# Mutations in a nanobody against a bacterial four helix bundle protein

The target was a bacterial four helix bundle protein, with the sequence: MAKFSSFEEIISWQKSRELNKDIYNITNKNSSFSKDFGLRDQIRRSSISISSNIAEGFERETTKEFIRFLYIAKASSGEFRSQLYLAFDLDYMTKDEFSKLNLKVNEVSKLISGLIIYLNSTL

The starting nanobody, numbered sequentially like the target, was: QVQLQESGGGLVQPGGSLRLSCAASGTGLILDIMGWYRQAPGKERELVASILRTGNTNYAESVEGRFTISRDNVKNTLYLQMNSLKPEDTAMYYCRDFVYNSWGQGTQVTVSS

Modelled complex:
């Protein structure tokens, strides 16, 4: 924690923020997606949960609590990635849109994992 | 996947200096947190220094003030400048990438009078 001055410096948070913007744009752009309130709302919630849990974990008092919230953020990234496949299967996004989002969420997940491993090594 | 290759180890007298390098290579690399570890004979591998992509650093107490970790994000290369070397710094030094949880093969540093 002493090495980051704010959660805004955390690269996985920065990348998850980009992901949030992207999924909101895509869910607004496709008329069928925007009208599927169930999946639209679920995939937005899972996306927001990634960045929110990174930020909340950072504001906790201990490294162990930070790690706990990072695991929750990583789990949310998995939930989001699963929902991407469904949205793609339903033709709610193009192959290019799916590929870009899939790469982004995989990148976020790897960055979260690296931070967890690092923080564990400091205990 | 990432491949890490350390270099710059060798034999040096107490009080001397060495600079270690670790070149990271691979397709589509996503590098963030990297570190140097060392393992003396019969000892466990220990973290010596770590660095974030933003340049923020952390050091083991035993090396703080003597060692400097740095990185070149364009070349994907990690460095360890080791000054005022002591016999207790003798170890195999390993580069670690935390994102891929990958290790180099190590470079030997021997400090002997």

All structures and effects described here were computed, and none was measured by experiment.

1. With Ile33→Leu, Ser50→Lys and Asn58→Met, the complex was predicted to form far less readily than with the starting nanobody, which remained the baseline. Ile33 in CDR1 had rested against target Leu115 and Tyr118, while in CDR2 Ser50 hydrogen-bonded to that tyrosine and Asn58 grazed it. The mutant had no reliable placement. A long, charged lysine may have crowded the tyrosine, but all three mutations disturbed its surroundings.

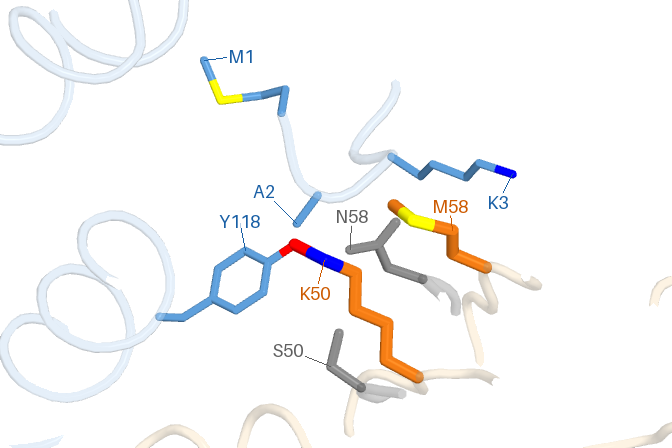
Asn58→Met and Ser50→Lys near target Met1, Ala2, Lys3 and Tyr118, with old side chains in gray, new ones in orange and target residues in blue. Dashes in these pictures mark polar contacts in a single prediction; a bond that most other predictions lack is treated as absent in the text.

2. Introducing Asp32→Met, Arg53→Val and Phe98→Met was expected to weaken binding greatly. Asp32 and Arg53 had both lain against target Ile11, and Phe98 in CDR3 had covered target Gly114, Ile117 and Tyr118. Again no convincing arrangement emerged. A glycine leaves a hollow on a helix surface, which a flat ring plausibly fills better than a flexible methionine.

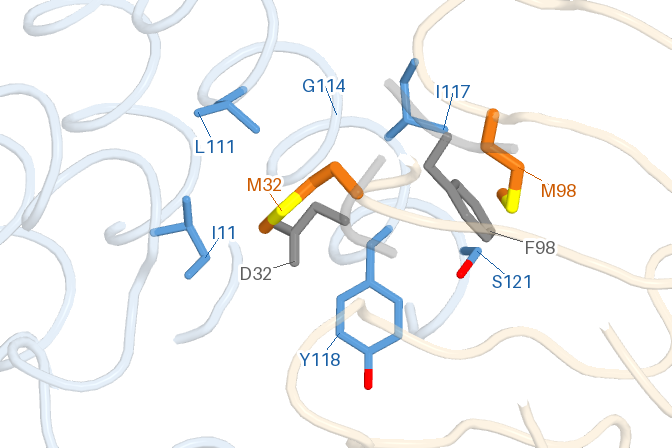
Phe98→Met and Asp32→Met with target Ile11, Gly114, Ile117 and Tyr118.

3. In the modelled complex, the Ile33→Asp, Phe98→Tyr mutant bound far less favorably than the baseline. It could not be positioned with confidence. Both mutations brought polar groups to a largely hydrophobic patch, and burying a carboxylate against target Leu115 and Tyr118 would probably be especially costly.

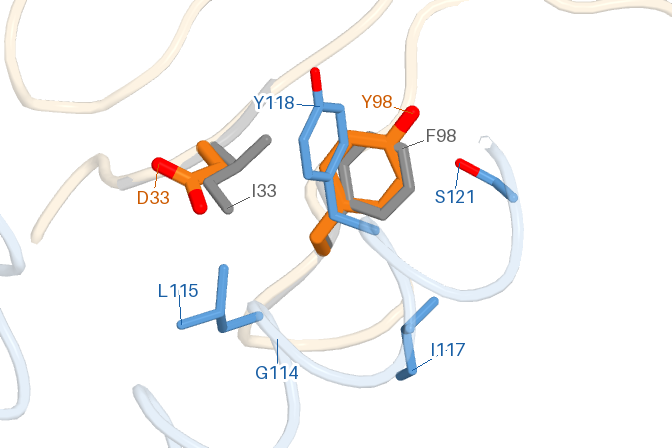
Phe98→Tyr and Ile33→Asp, overlaid on the baseline complex, with target Gly114, Leu115, Ile117 and Tyr118.

4. The predicted interface after Arg53→Tyr, Thr54→Asn and Asn56→Ile in CDR2 was about as stable as before, and the baseline stood. Tyr53 took over the contact with target Ile11, and Asn54 stayed peripheral. Ile56 exchanged a hydrogen bond to the backbone of target Lys3 for packing against Ala2 and Lys3, while binder Ile30 lost target Leu111. Gains and losses may have cancelled.

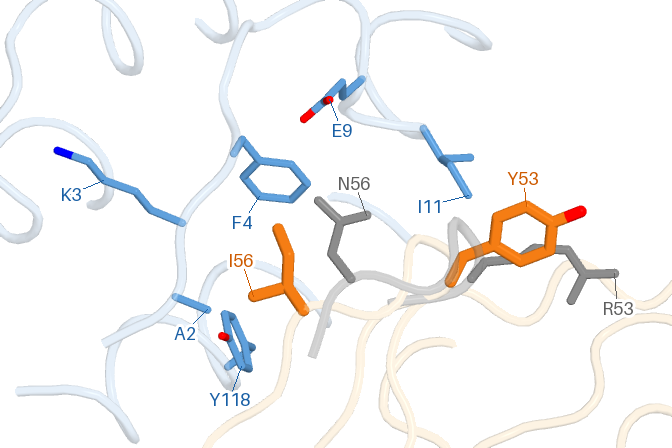
Asn56→Ile and Arg53→Tyr with target Ala2, Lys3, Phe4 and Ile11.

5. Upon Arg53→Tyr and Asn58→His, the complex was predicted to form more readily, and this mutant became the baseline. Tyr53 again met target Ile11, arguably a more natural partner for a ring than for a charged side chain. Where Asn58 had only brushed target Tyr118, His58 lay against target Met1 and Ala2 and hydrogen-bonded to the Met1 backbone. Neither mutation was tested alone, so the credit was shared.

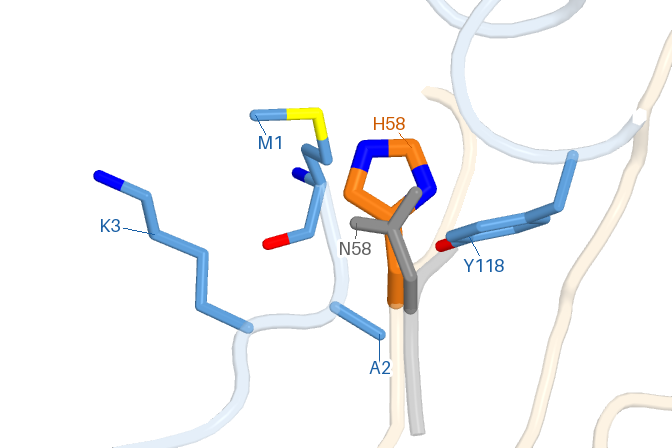
Asn58→His with target Met1, Ala2, Lys3 and Tyr118.

6. Adding Ile33→Thr, Leu52→Tyr and Tyr100→Lys was expected to weaken binding severely. The mutant found no dependable orientation. Threonine offered less hydrophobic surface to target Leu115 and Tyr118, tyrosine brought a hydroxyl to where Leu52 had met target Ala2 and Phe4, and Lys100 put a positive charge near target Lys110. Any of these could have hurt.

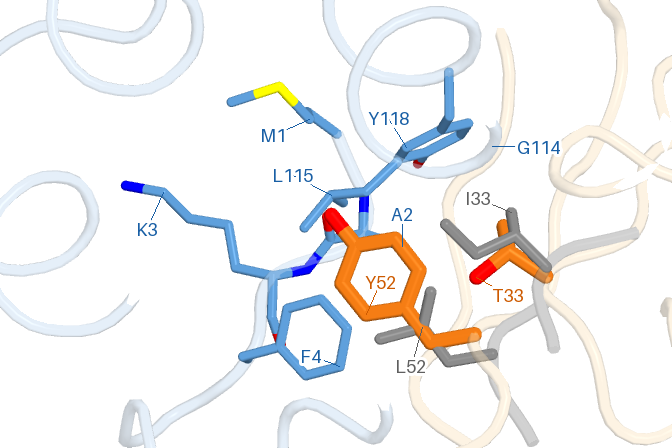
Leu52→Tyr and Ile33→Thr, overlaid on the baseline complex, with target Ala2, Phe4, Leu115 and Tyr118.

7. In the model, the Asn56→His, Arg96→Leu mutant bound less favorably than the baseline. His56 gave up the hydrogen bond to the target's Lys3 backbone, packed against Ala2 and Lys3, and bonded to Tyr118 instead. Binder Ser50 and His58 lost their own hydrogen bonds, and Leu96 lacked the arginine's faint contact with target Ile117 and Ser121. The new bond apparently did not repay this rearrangement.

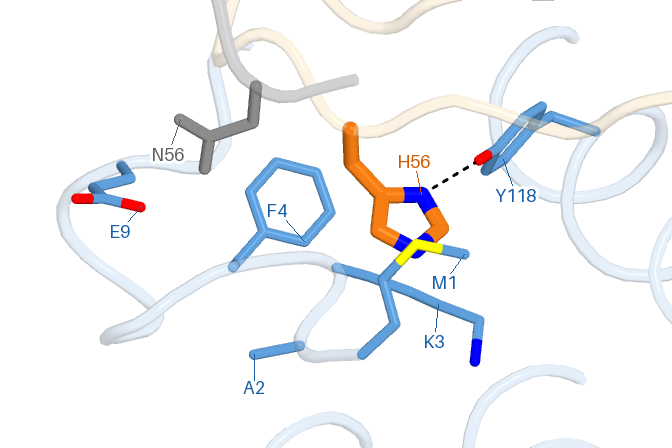
Asn56→His with target Ala2, Lys3 and Tyr118.

8. The computed interface after Ile30→Asn and Ser50→Ala was about as stable as before, so neither was kept. Asn30 in CDR1 replaced packing against target Glu107 and Leu111 with a hydrogen bond to Glu107. Ala50 still touched target Tyr118 but could not hydrogen-bond to it, and binder Leu52 and His58 gained contact with that ring. The serine hydroxyl looked dispensable.

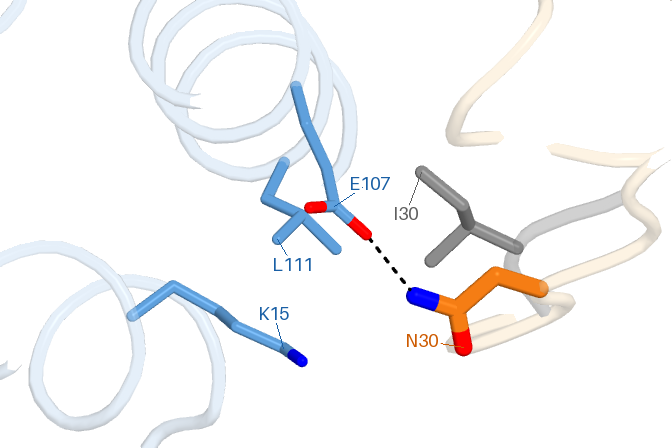
Ile30→Asn with target Lys15, Glu107 and Leu111.

9. With Tyr53→Phe and Asn56→Gln, the complex was predicted to form less readily. Phe53 still lay against target Ile11, and Gln56 kept the hydrogen bond to the target's Lys3 backbone while adding some packing there. These contacts did not explain the decline.

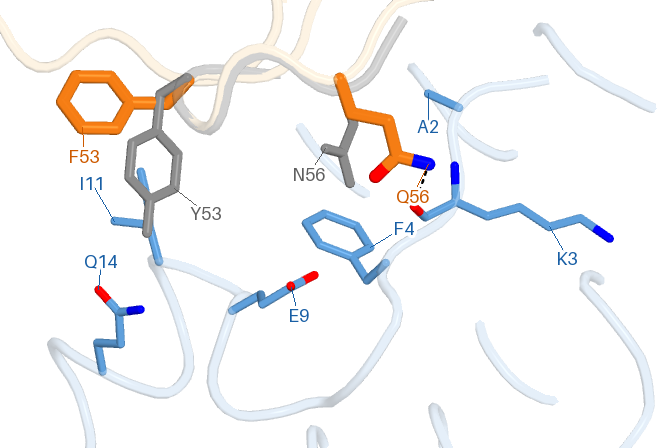
Asn56→Gln and Tyr53→Phe with target Lys3, Phe4 and Ile11.

10. Introducing Thr54→Ala and Tyr100→Arg was expected to weaken binding greatly. Thr54 had only skimmed target Glu9, as had Tyr100 target Lys110, and neither replacement held a lasting contact. Binder Phe98 also came away from target Gly114. Repulsion between Arg100 and the target lysine might have unsettled CDR3, though such small contact changes hardly accounted for so large a loss.

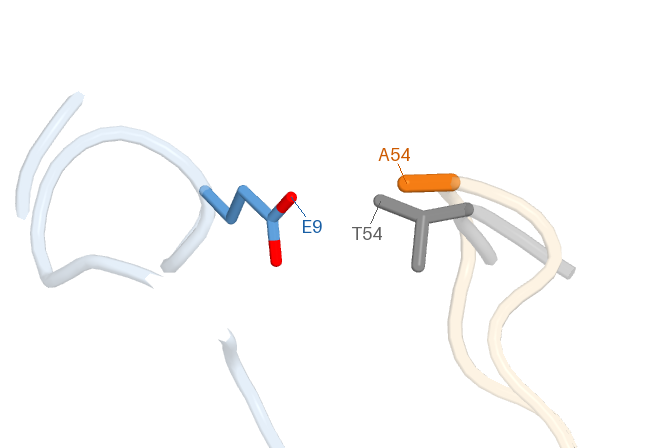
Thr54→Ala with target Glu9.

11. In the modelled complex, the Ile30→Val, Ser50→Gly mutant bound about as favorably as the baseline and was not retained. Val30 scarcely reached target Glu107 and Leu111, and Gly50 had almost no hold on target Tyr118. Binder His58 moved from target Met1 to Thr122, while binder Leu47 and Asn56 picked up packing against target Ser121 and Lys3, respectively, perhaps in compensation.

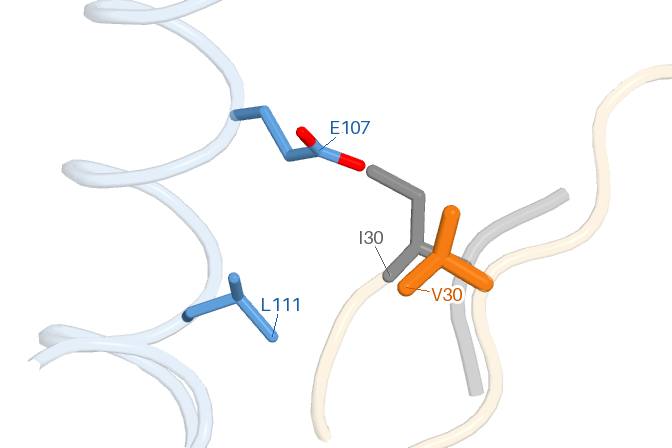
Ile30→Val with target Glu107 and Leu111.

12. The predicted interface after Leu29→Gly and Thr57→Val was more stable, making this mutant the baseline. Leu29 had made no lasting contact, and Gly29 merely grazed target Glu107. Val57 brushed target Ala2 just as the threonine had, and binder Ile30 lost its packing against Glu107. The contacts did not explain the gain, which may have come from loop conformation.

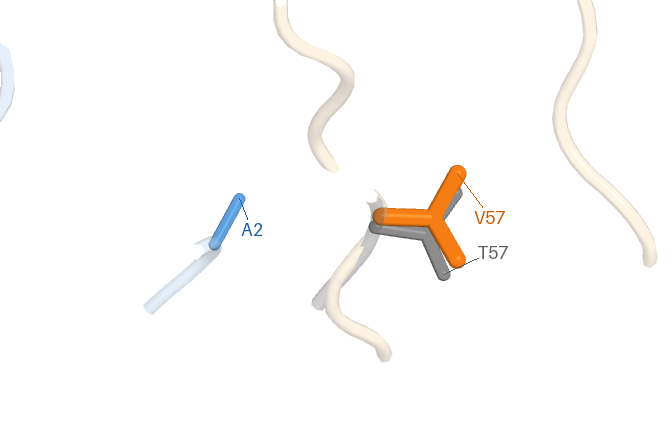
Thr57→Val with target Ala2.

13. Upon Ile30→Val and Thr54→Arg, the complex was predicted to form far less readily. Position 30 touched the target only lightly before and after, whereas Arg54 now lay against target Glu9, a seemingly attractive charge pairing. Since valine had been tolerated in mutant 11, albeit in a different background, suspicion fell on the arginine, but the contacts offered no reason.

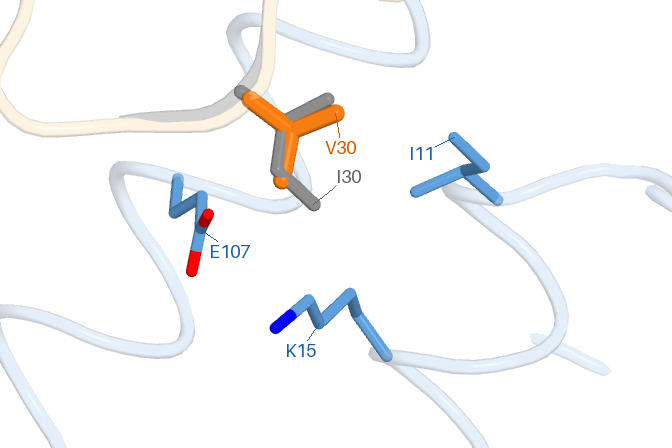
Ile30→Val with target Ile11, Lys15 and Glu107.

14. Adding Tyr53→Phe and Phe98→Tyr was expected to weaken binding. Both rings kept their target partners, Ile11 for Phe53 and Gly114, Ile117 and Tyr118 for Tyr98. However, binder Ser50 and His58 lost their hydrogen bonds, despite some new packing elsewhere. Each mutation had now appeared in two unfavorable mutants, though never alone.

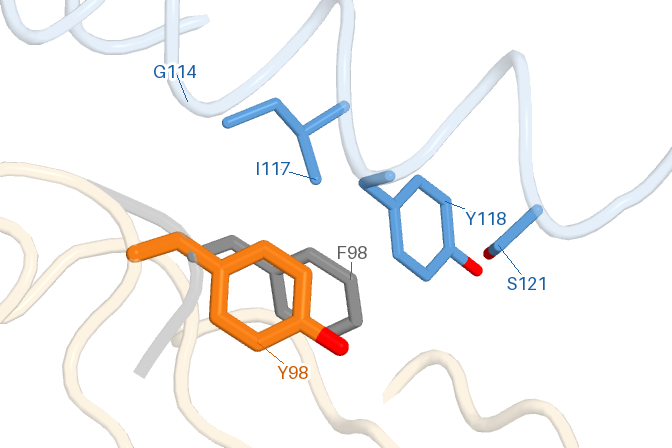
Phe98→Tyr with target Gly114, Ile117, Tyr118 and Ser121.

15. In the model, the Phe98→Leu, Val99→Met mutant bound far less favorably than the baseline. Leu98 touched the same target residues as the phenylalanine, and Met99 reached beyond target Lys110 to Glu107 and Leu111. The nanobody shifted, however: Ser50 lost its hydrogen bond, and His58 traded the target's Met1 backbone for that of Ser121. The extra contacts probably came with a poorer fit of CDR3 against the helix.

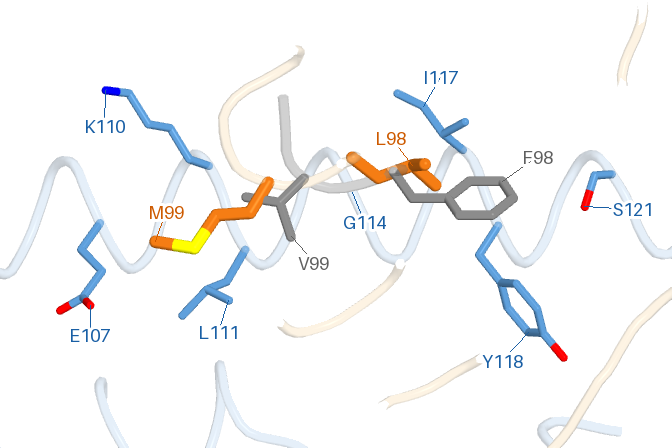
Phe98→Leu and Val99→Met with target Lys110, Leu111, Gly114, Ile117 and Tyr118.

16. The computed interface after Ile33→Met, Leu52→Lys and Tyr100→Gln was far less stable. No trustworthy placement was found. Lys52 would have brought a charge against target Ala2 and Phe4, Met33 replaced the compact isoleucine at target Leu115 and Tyr118, and Gln100 removed a ring that by now rested on target Lys110. Their contributions could not be separated.

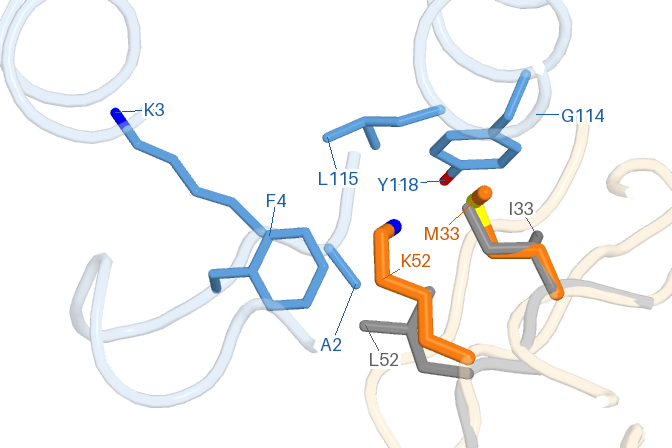
Ile33→Met and Leu52→Lys with target Ala2, Phe4, Leu115 and Tyr118.

17. With Leu52→Phe, His58→Arg and Arg96→Tyr, the complex was predicted to form more readily, and all three were kept. Phe52 retained the leucine's contacts with target Ala2 and Phe4 and extended to Leu115 and Tyr118, bridging the N-terminal loop and the C-terminal helix. Arg58 gave up the histidine's hydrogen bond but spanned target Met1 and Thr122, while Tyr96 only grazed target Ile117. Binder Val99 gained target Leu111, although Ser50 lost its hydrogen bond and Asn101 its contact with Ile117. The broader hydrophobic packing was a plausible cause, but no mutation was isolated.

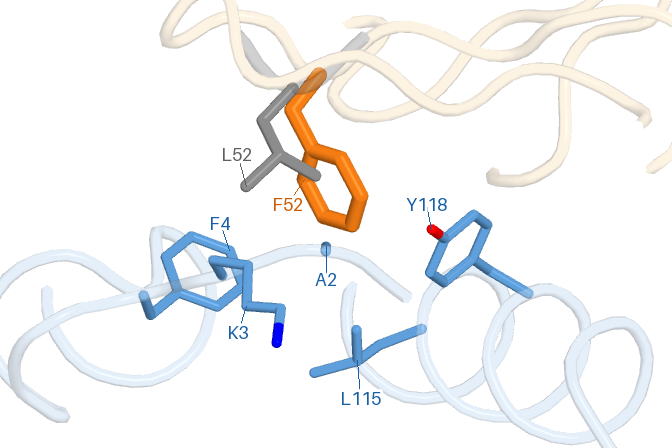
Leu52→Phe with target Ala2, Phe4, Leu115 and Tyr118.

Mutant 17 was the best design overall, with a confidently modelled interface and far better predicted binding than the start. It carried Leu29→Gly, Leu52→Phe, Arg53→Tyr, Thr57→Val, Asn58→Arg and Arg96→Tyr.

Its sequence was: QVQLQESGGGLVQPGGSLRLSCAASGTGGILDIMGWYRQAPGKERELVASIFYTGNVRYAESVEGRFTISRDNVKNTLYLQMNSLKPEDTAMYYCYDFVYNSWGQGTQVTVSS

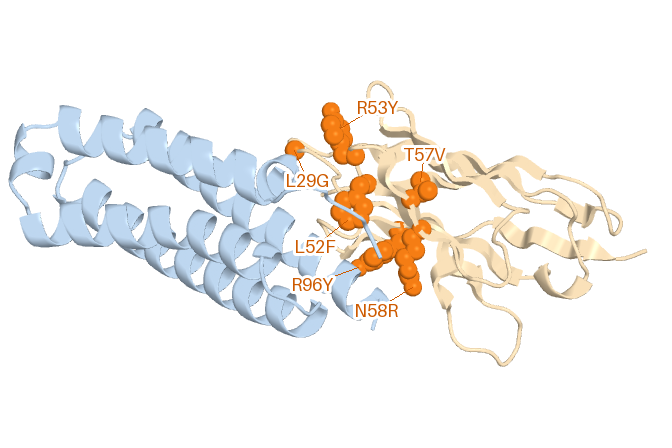
The final complex, with the target in pale blue, the binder in pale orange and side chains that differ from the start as orange spheres.

The predictions favored a hydrophobic core around target Tyr118: a branched isoleucine at binder position 33 against target Leu115, a phenylalanine at 98 over target Gly114 and Ile117, and another at 52 reaching target Ala2 and Phe4. Every mutant that altered position 33 or 98 fared worse, always alongside other mutations. Position 50 needed a small side chain more than a hydrogen bond.

Around that core, the models favored Asn56 bonded to the target's Lys3 backbone, a histidine or arginine at 58 reaching target Met1, and Val99 and Tyr100 against target Lys110. Binder Asp32 stayed against target Ile11, and tyrosine appeared preferable to phenylalanine at 53, while position 30 looked permissive. The predictions argued against charges at binder positions 33, 50 and 52, positive residues at 54 or 100, and extra contacts that came with a shift of the whole nanobody.